The binder covered a surface of the Actinomyces DUF192 domain-containing protein that was formed mostly by loops, with aromatic and aliphatic side chains flanked by arginines. All structures and effects on binding described here were computed, and only experiments could confirm them.

Target sequence: MSAQKDGAGNGGSPSVKTPTWAPTGAPPEVLVVDGRVTDVPLWRARKRKERNTGLLGTDGLHGALWIESCNWIHTFGMRYDIDVVYINRRGLVVAVTTAARRRLGAPRFSAHSVIEMEAGHAALAGIREGSTCRATKHD

Starting minibinder, 92 residues: GFSKKEIDEKLEDVADSFGGQLYSNSEHELIVYANKKFGKSAEDDKEFMKFFIKEVNKAFDEAIAAGKSEKEAFEAARKKAVKLLKDLVDAN

In silico complex, binder last:
Amino acid sequence: MSAQKDGAGNGGSPSVKTPTWAPTGAPPEVLVVDGRVTDVPLWRARKRKERNTGLLGTDGLHGALWIESCNWIHTFGMRYDIDVVYINRRGLVVAVTTAARRRLGAPRFSAHSVIEMEAGHAALAGIREGSTCRATKHD
Amino acid sequence: GFSKKEIDEKLEDVADSFGGQLYSNSEHELIVYANKKFGKSAEDDKEFMKFFIKEVNKAFDEAIAAGKSEKEAFEAARKKAVKLLKDLVDAN
Repeated sequence: MSAQKDGAGNGGSPSVKTPTWAPTGAPPEVLVVDGRVTDVPLWRARKRKERNTGLLGTDGLHGALWIESCNWIHTFGMRYDIDVVYINRRGLVVAVTTAARRRLGAPRFSAHSVIEMEAGHAALAGIREGSTCRATKHD
Repeated sequence: GFSKKEIDEKLEDVADSFGGQLYSNSEHELIVYANKKFGKSAEDDKEFMKFFIKEVNKAFDEAIAAGKSEKEAFEAARKKAVKLLKDLVDAN
């Protein structure tokens, strides 16, 4: 039974819930939705390696990942389904989708960037088509 | 337009970016370039894009159905993506 993991030197690594390329600890920013500062931790993928890696190698995400310069994603290699929030240059949400694993998705050419969250979590954060999103430093 | 060197660099970028989650803009740029160079329309860009997405996902699915690992199926999808874009550029 695979559920018999006792952690005594077998393959039971801790669950990875933060981007693999990010510094350890909480990210410096939180998500702002429609002007409301949320408690959703926000990572930013800016460098090409960060944007390419995205959430690969994670078992989930305690927060949101904002991938800059992105309008087209795939989920090959992902371990869980994600919400993909497509955002134009002004921070306006132009589409929200749930992306299943193992797929090349369709591009959204009106989008300038995307926010990725665990499936269902965009709605929990109050994100809808027509919302605005931005980042701010947490206190 | 793109030079031959720029086209080769974009194809290399496509191959490299399939190692990650972000799908680069190079695929879109190559599709638009090839169709524009040979007098094709924006509707043809959309049709090729639909075909491209379908074929890449099909390559993954066929590898899985043949008993390949997810890693092997991902490689099949990556190779299909690069091949389709190269064929598009060469044929146009």

The loop after the binder's first helix made backbone hydrogen bonds to target Asn52, Trp72 and His74, while its third helix lay against target Trp72, Phe76 and Leu104. Each step mutated the incumbent, the best design up to that point, and was compared with it. Mutated residues always belong to the binder.

Step 1 combined Gln21Ile and Asn57His. In the loop, Gln21 had paired with the backbone of target Asn52 and His74 and hydrogen-bonded to Leu55 and Glu116; Asn57, in helix 3, had touched target Arg103 and Leu104. Predicted affinity fell. His57 kept the old contacts, but Ile21 exchanged its hydrogen bonds for packing against target His74 and Phe76, and the binder shifted. Loss of that polar anchor was the likelier cause, although the mutations were not separated.

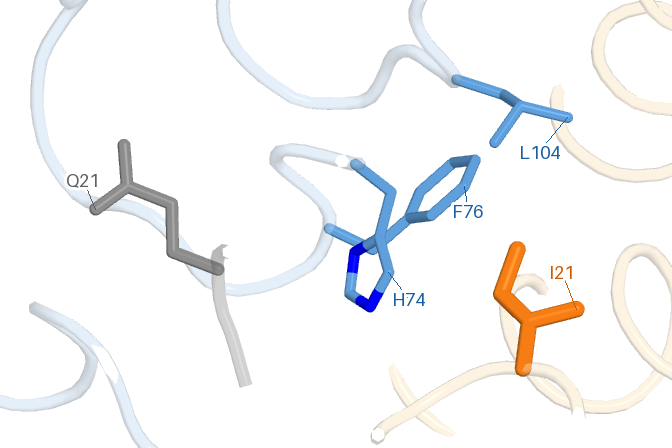
Gln21Ile near target His74, Phe76 and Leu104, with the old binder laid onto the new pose, the old side chain gray, the new one orange and target residues blue. Throughout, dashed lines are the polar contacts of just the one model drawn; the text goes by what most predictions agree on, which may be fewer bonds.

Step 2 introduced Phe74Ile in helix 4, where the ring had rested against target His74 and Phe76. The score was essentially unchanged, and the incumbent stayed. Ile74 retained only the Phe76 contact, suggesting that an aromatic ring was dispensable here.

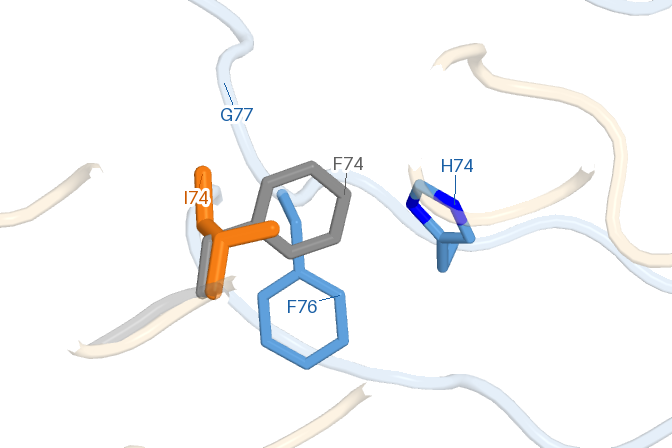
Phe74Ile beside target His74, Phe76 and Gly77.

Step 3 tested Ser17Asp in helix 1, at a serine that had only grazed target Asn52 and His74. Predicted binding stayed about level, and the mutation was not kept. Asp17 formed a salt bridge with target Arg48 and a backbone hydrogen bond to His74; the cost of desolvating the carboxylate may have offset these gains.

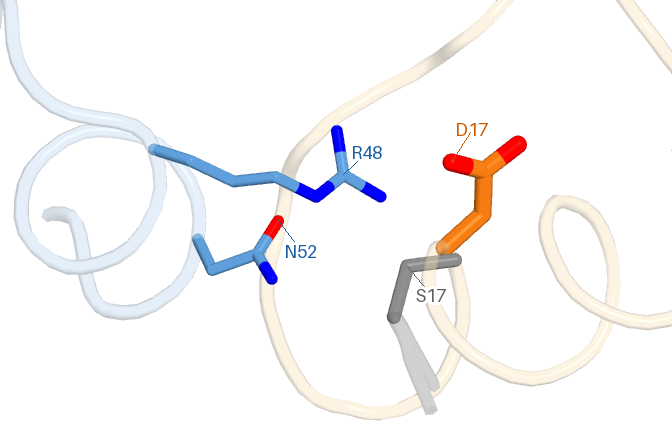
Ser17Asp with target Arg48 and Asn52.

Step 4 made the loop mutation Tyr23Met. The tyrosine had paired with the backbone of target Trp72 and packed against Trp72 and Leu104. The modelled interface improved greatly, and this variant became the incumbent. Met23 preserved those contacts and also reached target Ile73 and His74. Elsewhere, binder Ser17 gained a backbone hydrogen bond to target His74, while binder Asp13 lost its salt bridge to Arg48. A flexible, nonpolar chain probably fitted this site better than a rigid phenol.

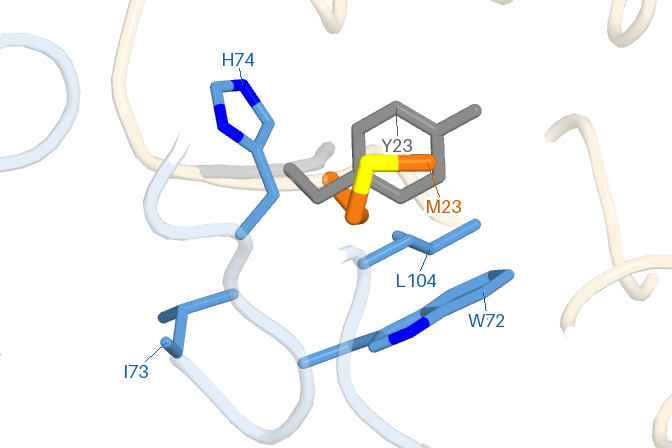
Tyr23Met among target Trp72, Ile73, His74 and Leu104.

Step 5 paired Leu22Phe with Ile53Phe. Loop residue Leu22 had contacted target Arg51, Asn52, Ile67 and Cys70, and Ile53 in helix 3 had contacted target Trp72, Leu104 and Ala106. The variant was expected to be a much weaker binder. Phe22 gained a backbone hydrogen bond with Arg51 but lost Asn52 and Ile67, and Phe53 lost Trp72. One or both rings may have been too bulky for these sites.

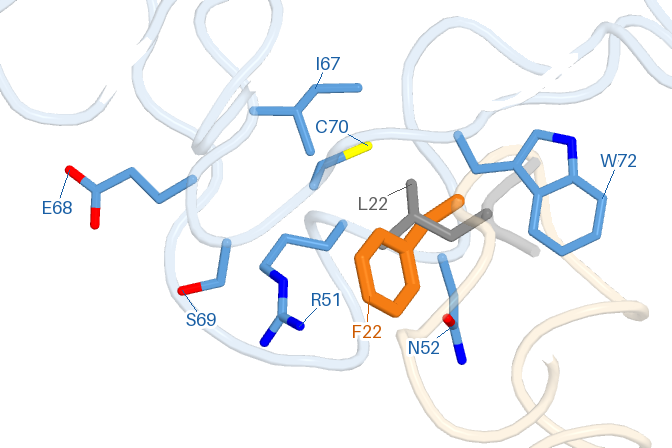
Leu22Phe with target residues including Arg51, Asn52, Ile67 and Cys70.

Step 6 combined Phe38Lys and Phe74Ile. Phe38, in helix 2, had made no persistent contact with the target, and Phe74 by now touched only target Phe76. This variant was superior by the score, and both mutations joined Met23 in the incumbent. Lys38 likewise made no lasting contact, and Ile74 kept Phe76. Binder Ala77 now met target Phe76 and binder Glu70 hydrogen-bonded to the Gly77 backbone, although Glu70 lost its packing against target Arg102 and Met23 no longer reached Ile73. These small exchanges did not clearly explain the gain. Phe74Ile alone had been neutral, but in an earlier background, so neither mutation could be credited individually.

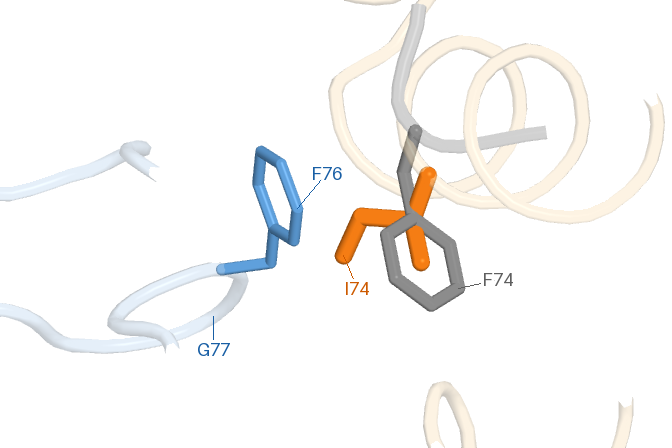
Phe74Ile next to target Phe76 and Gly77.

Step 7 introduced Gln21Arg, replacing the glutamine that hydrogen-bonded to target Asn52, Leu55, His74 and Glu116. Predicted affinity hardly moved, so Gln21 was retained. Arg21 lost the Leu55 bond but preserved the backbone pairing, reached target Met78 and formed a salt bridge with Glu116. A long hydrogen-bond donor evidently could serve much the same anchoring role.

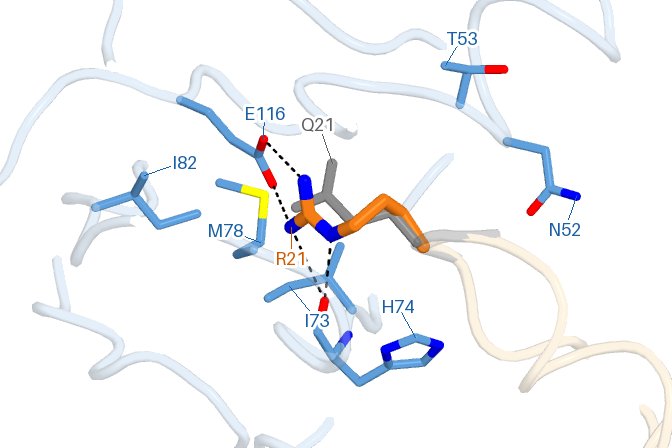
Gln21Arg with target residues including Asn52, His74, Met78 and Glu116.

In step 8, Ser17Leu replaced a serine whose backbone hydrogen-bonded to target His74. The mutation was predicted to impair binding. Leu17 lost that bond and scarcely met the target, and binder Leu22, Val56 and Glu70 each lost a contact. The larger side chain may have disturbed the binder's seating without finding a nonpolar partner.

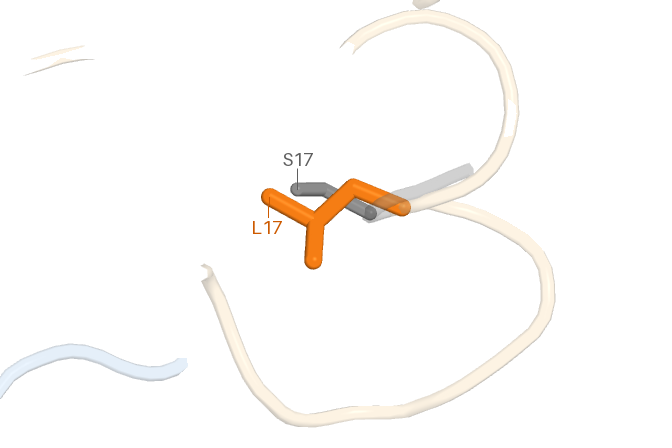
Ser17Leu, with no target residue near enough to be drawn.

Step 9 altered helix 3 with Phe52Val and Phe60Thr. Phe52 had lain against target Trp72 and Leu104, and Phe60 against target Phe76 and Arg102. The modelled interface deteriorated. Val52 made no lasting contact and Thr60 kept only Phe76, although binder Ile64 picked up Arg102. The shorter side chains probably left the hydrophobic surface less well covered, with the share of each unresolved.

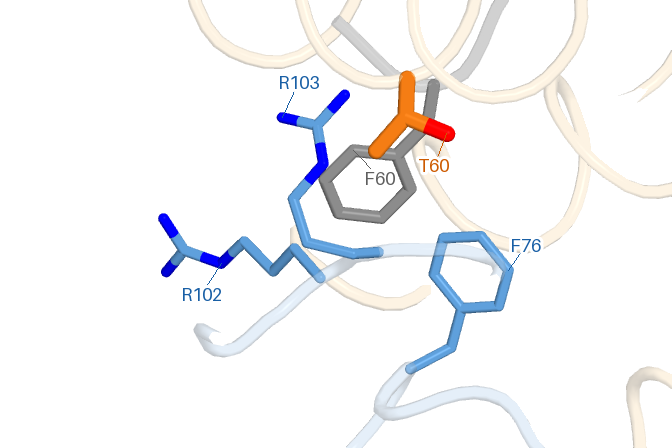
Phe60Thr near target Phe76, Arg102 and Arg103.

Step 10 tested Glu70Asn in helix 4, where the glutamate had formed a salt bridge with target Arg102 and a hydrogen bond to the Gly77 backbone. The variant scored about the same as the incumbent and did not replace it. Asn70 hydrogen-bonded to Arg102 and to the backbone of target Phe76, which apparently compensated for the missing charge.

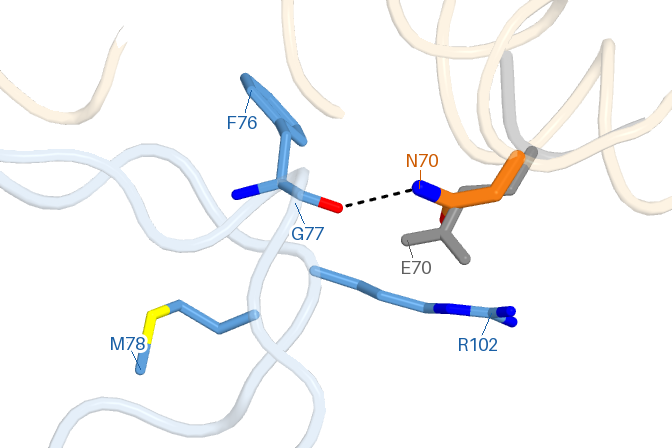
Glu70Asn with target Phe76, Gly77, Met78 and Arg102.

Step 11 combined Gln21Phe and Glu27Asp. Gln21 had held its polar network with target Asn52, Leu55, His74 and Glu116, while Glu27 in helix 2 had leaned on target Trp72. Predicted affinity fell sharply. Asp27 still touched Trp72, whereas Phe21 packed against target Leu56, His74, Phe76 and Gly77 and kept only a backbone hydrogen bond to His74. Binder Gly20 and Met23 also lost backbone hydrogen bonds. As in step 1, a hydrophobic residue at position 21 seemed to unseat the loop, though Asp27 may have contributed.

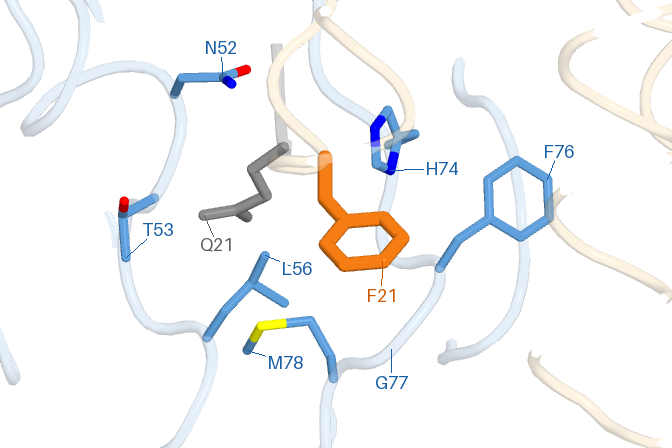
Gln21Phe with target residues including Leu56, His74, Phe76 and Gly77.

Step 12 introduced Leu22Asp at the leucine lying against target Arg51, Ile67 and Cys70. The result was inferior by the score. Asp22 gained a salt bridge with Arg51 but lost Ile67, suggesting that nonpolar packing mattered more here than charge pairing.

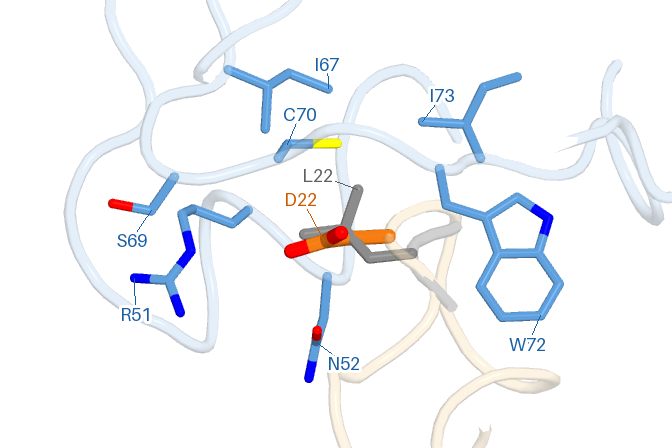
Leu22Asp with target residues including Arg51, Ile67 and Cys70.

In step 13, Phe60His changed the ring that contacted target Phe76 and Arg102. There was little change in predicted binding, and Phe60 stayed. His60 kept Phe76, while binder Glu70 took over the packing against Arg102. This tolerance hinted that the loss in step 9 arose from Phe52Val, or from having no ring at position 60.

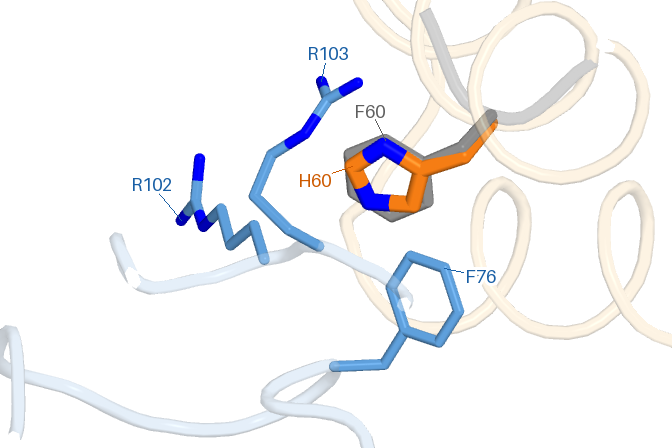
Phe60His beside target Phe76, Arg102 and Arg103.

Step 14 tested Met23Lys, where the methionine had nestled against target Trp72, His74 and Leu104. The mutation was predicted to impair binding severely. Lys23 kept all these contacts and added target Ile73, so contacts at this position did not account for the result. The likely cost was placing a charged amine in a largely nonpolar site.

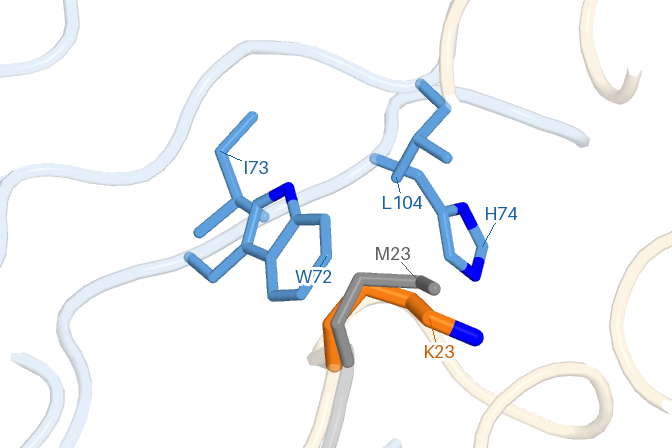
Met23Lys among target Trp72, Ile73, His74 and Leu104.

Step 15 joined the loop mutations Leu22His and Ser24Asn. Leu22 had packed against target Arg51, Ile67 and Cys70, and Ser24 had merely brushed target Trp72. The variant was expected to be a weaker binder. Asn24 remained peripheral, and His22 gained a hydrogen bond to target Asn52 but lost Ile67. Every replacement of Leu22 shared that loss, making it a plausible, though unisolated, cause.

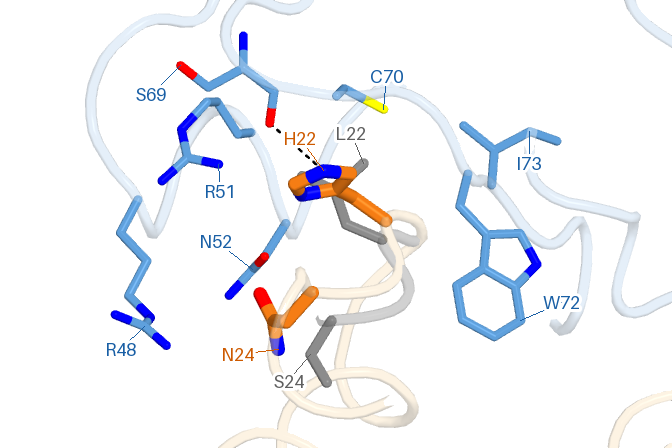
Leu22His and Ser24Asn with target residues including Arg51, Asn52, Cys70 and Trp72.

Step 16 combined Met23Tyr and Glu70Gln. Met23 had contacted target Trp72, His74 and Leu104, and Glu70 had bonded to target Gly77 and Arg102. The modelled interface deteriorated markedly. Tyr23 touched the same residues as methionine, Gln70 kept only a hydrogen bond to Arg102, and binder Leu22 lost target Ile67. Steps 4 and 10 pointed to a poorer fit of tyrosine as the main cause, although Glu70Gln was not tested alone.

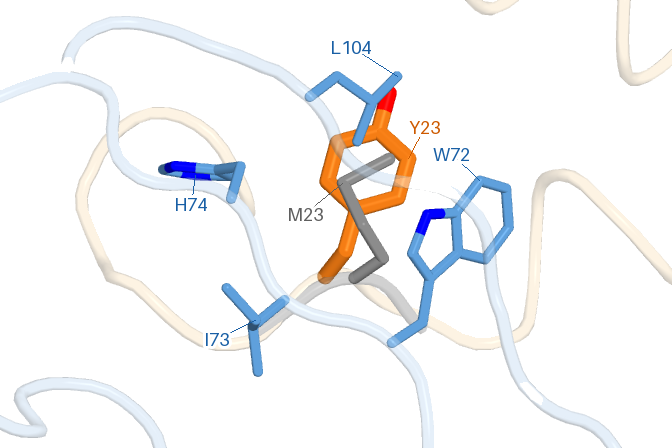
Met23Tyr among target Trp72, Ile73, His74 and Leu104.

The best design was that of step 6, carrying Tyr23Met, Phe38Lys and Phe74Ile. It was far superior to the start by the score, and its interface was predicted with confidence.

Final sequence: GFSKKEIDEKLEDVADSFGGQLMSNSEHELIVYANKKKGKSAEDDKEFMKFFIKEVNKAFDEAIAAGKSEKEAIEAARKKAVKLLKDLVDAN

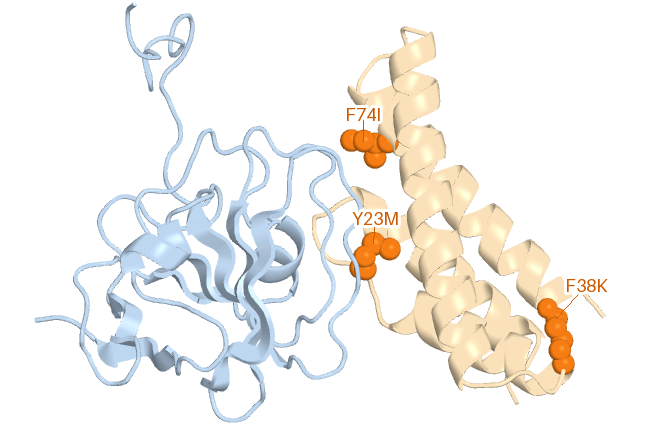
The final complex, with the target pale blue, the binder pale orange and side chains that differ from the start shown as orange spheres.

Against this target, the predictions favored a binder loop paired with the backbone of target Asn52, Trp72 and His74. Within it, they preferred a long polar donor (glutamine or arginine) at position 21 to reach target Glu116, leucine at 22 to meet target Ile67, and flexible, uncharged methionine at 23. They also favored keeping the helix 3 residues Phe52 and Ile53 and a ring at 60 over target Trp72, Leu104 and Phe76, although that evidence came mainly from paired mutations. Binder positions 17, 70 and 74 tolerated aspartate, asparagine and isoleucine, respectively, and added salt bridges brought no predicted gain by themselves. The disfavored variants carried leucine at 17, hydrophobic residues at 21, rings or a carboxylate at 22, tyrosine or lysine at 23, or shortened side chains at both 52 and 60.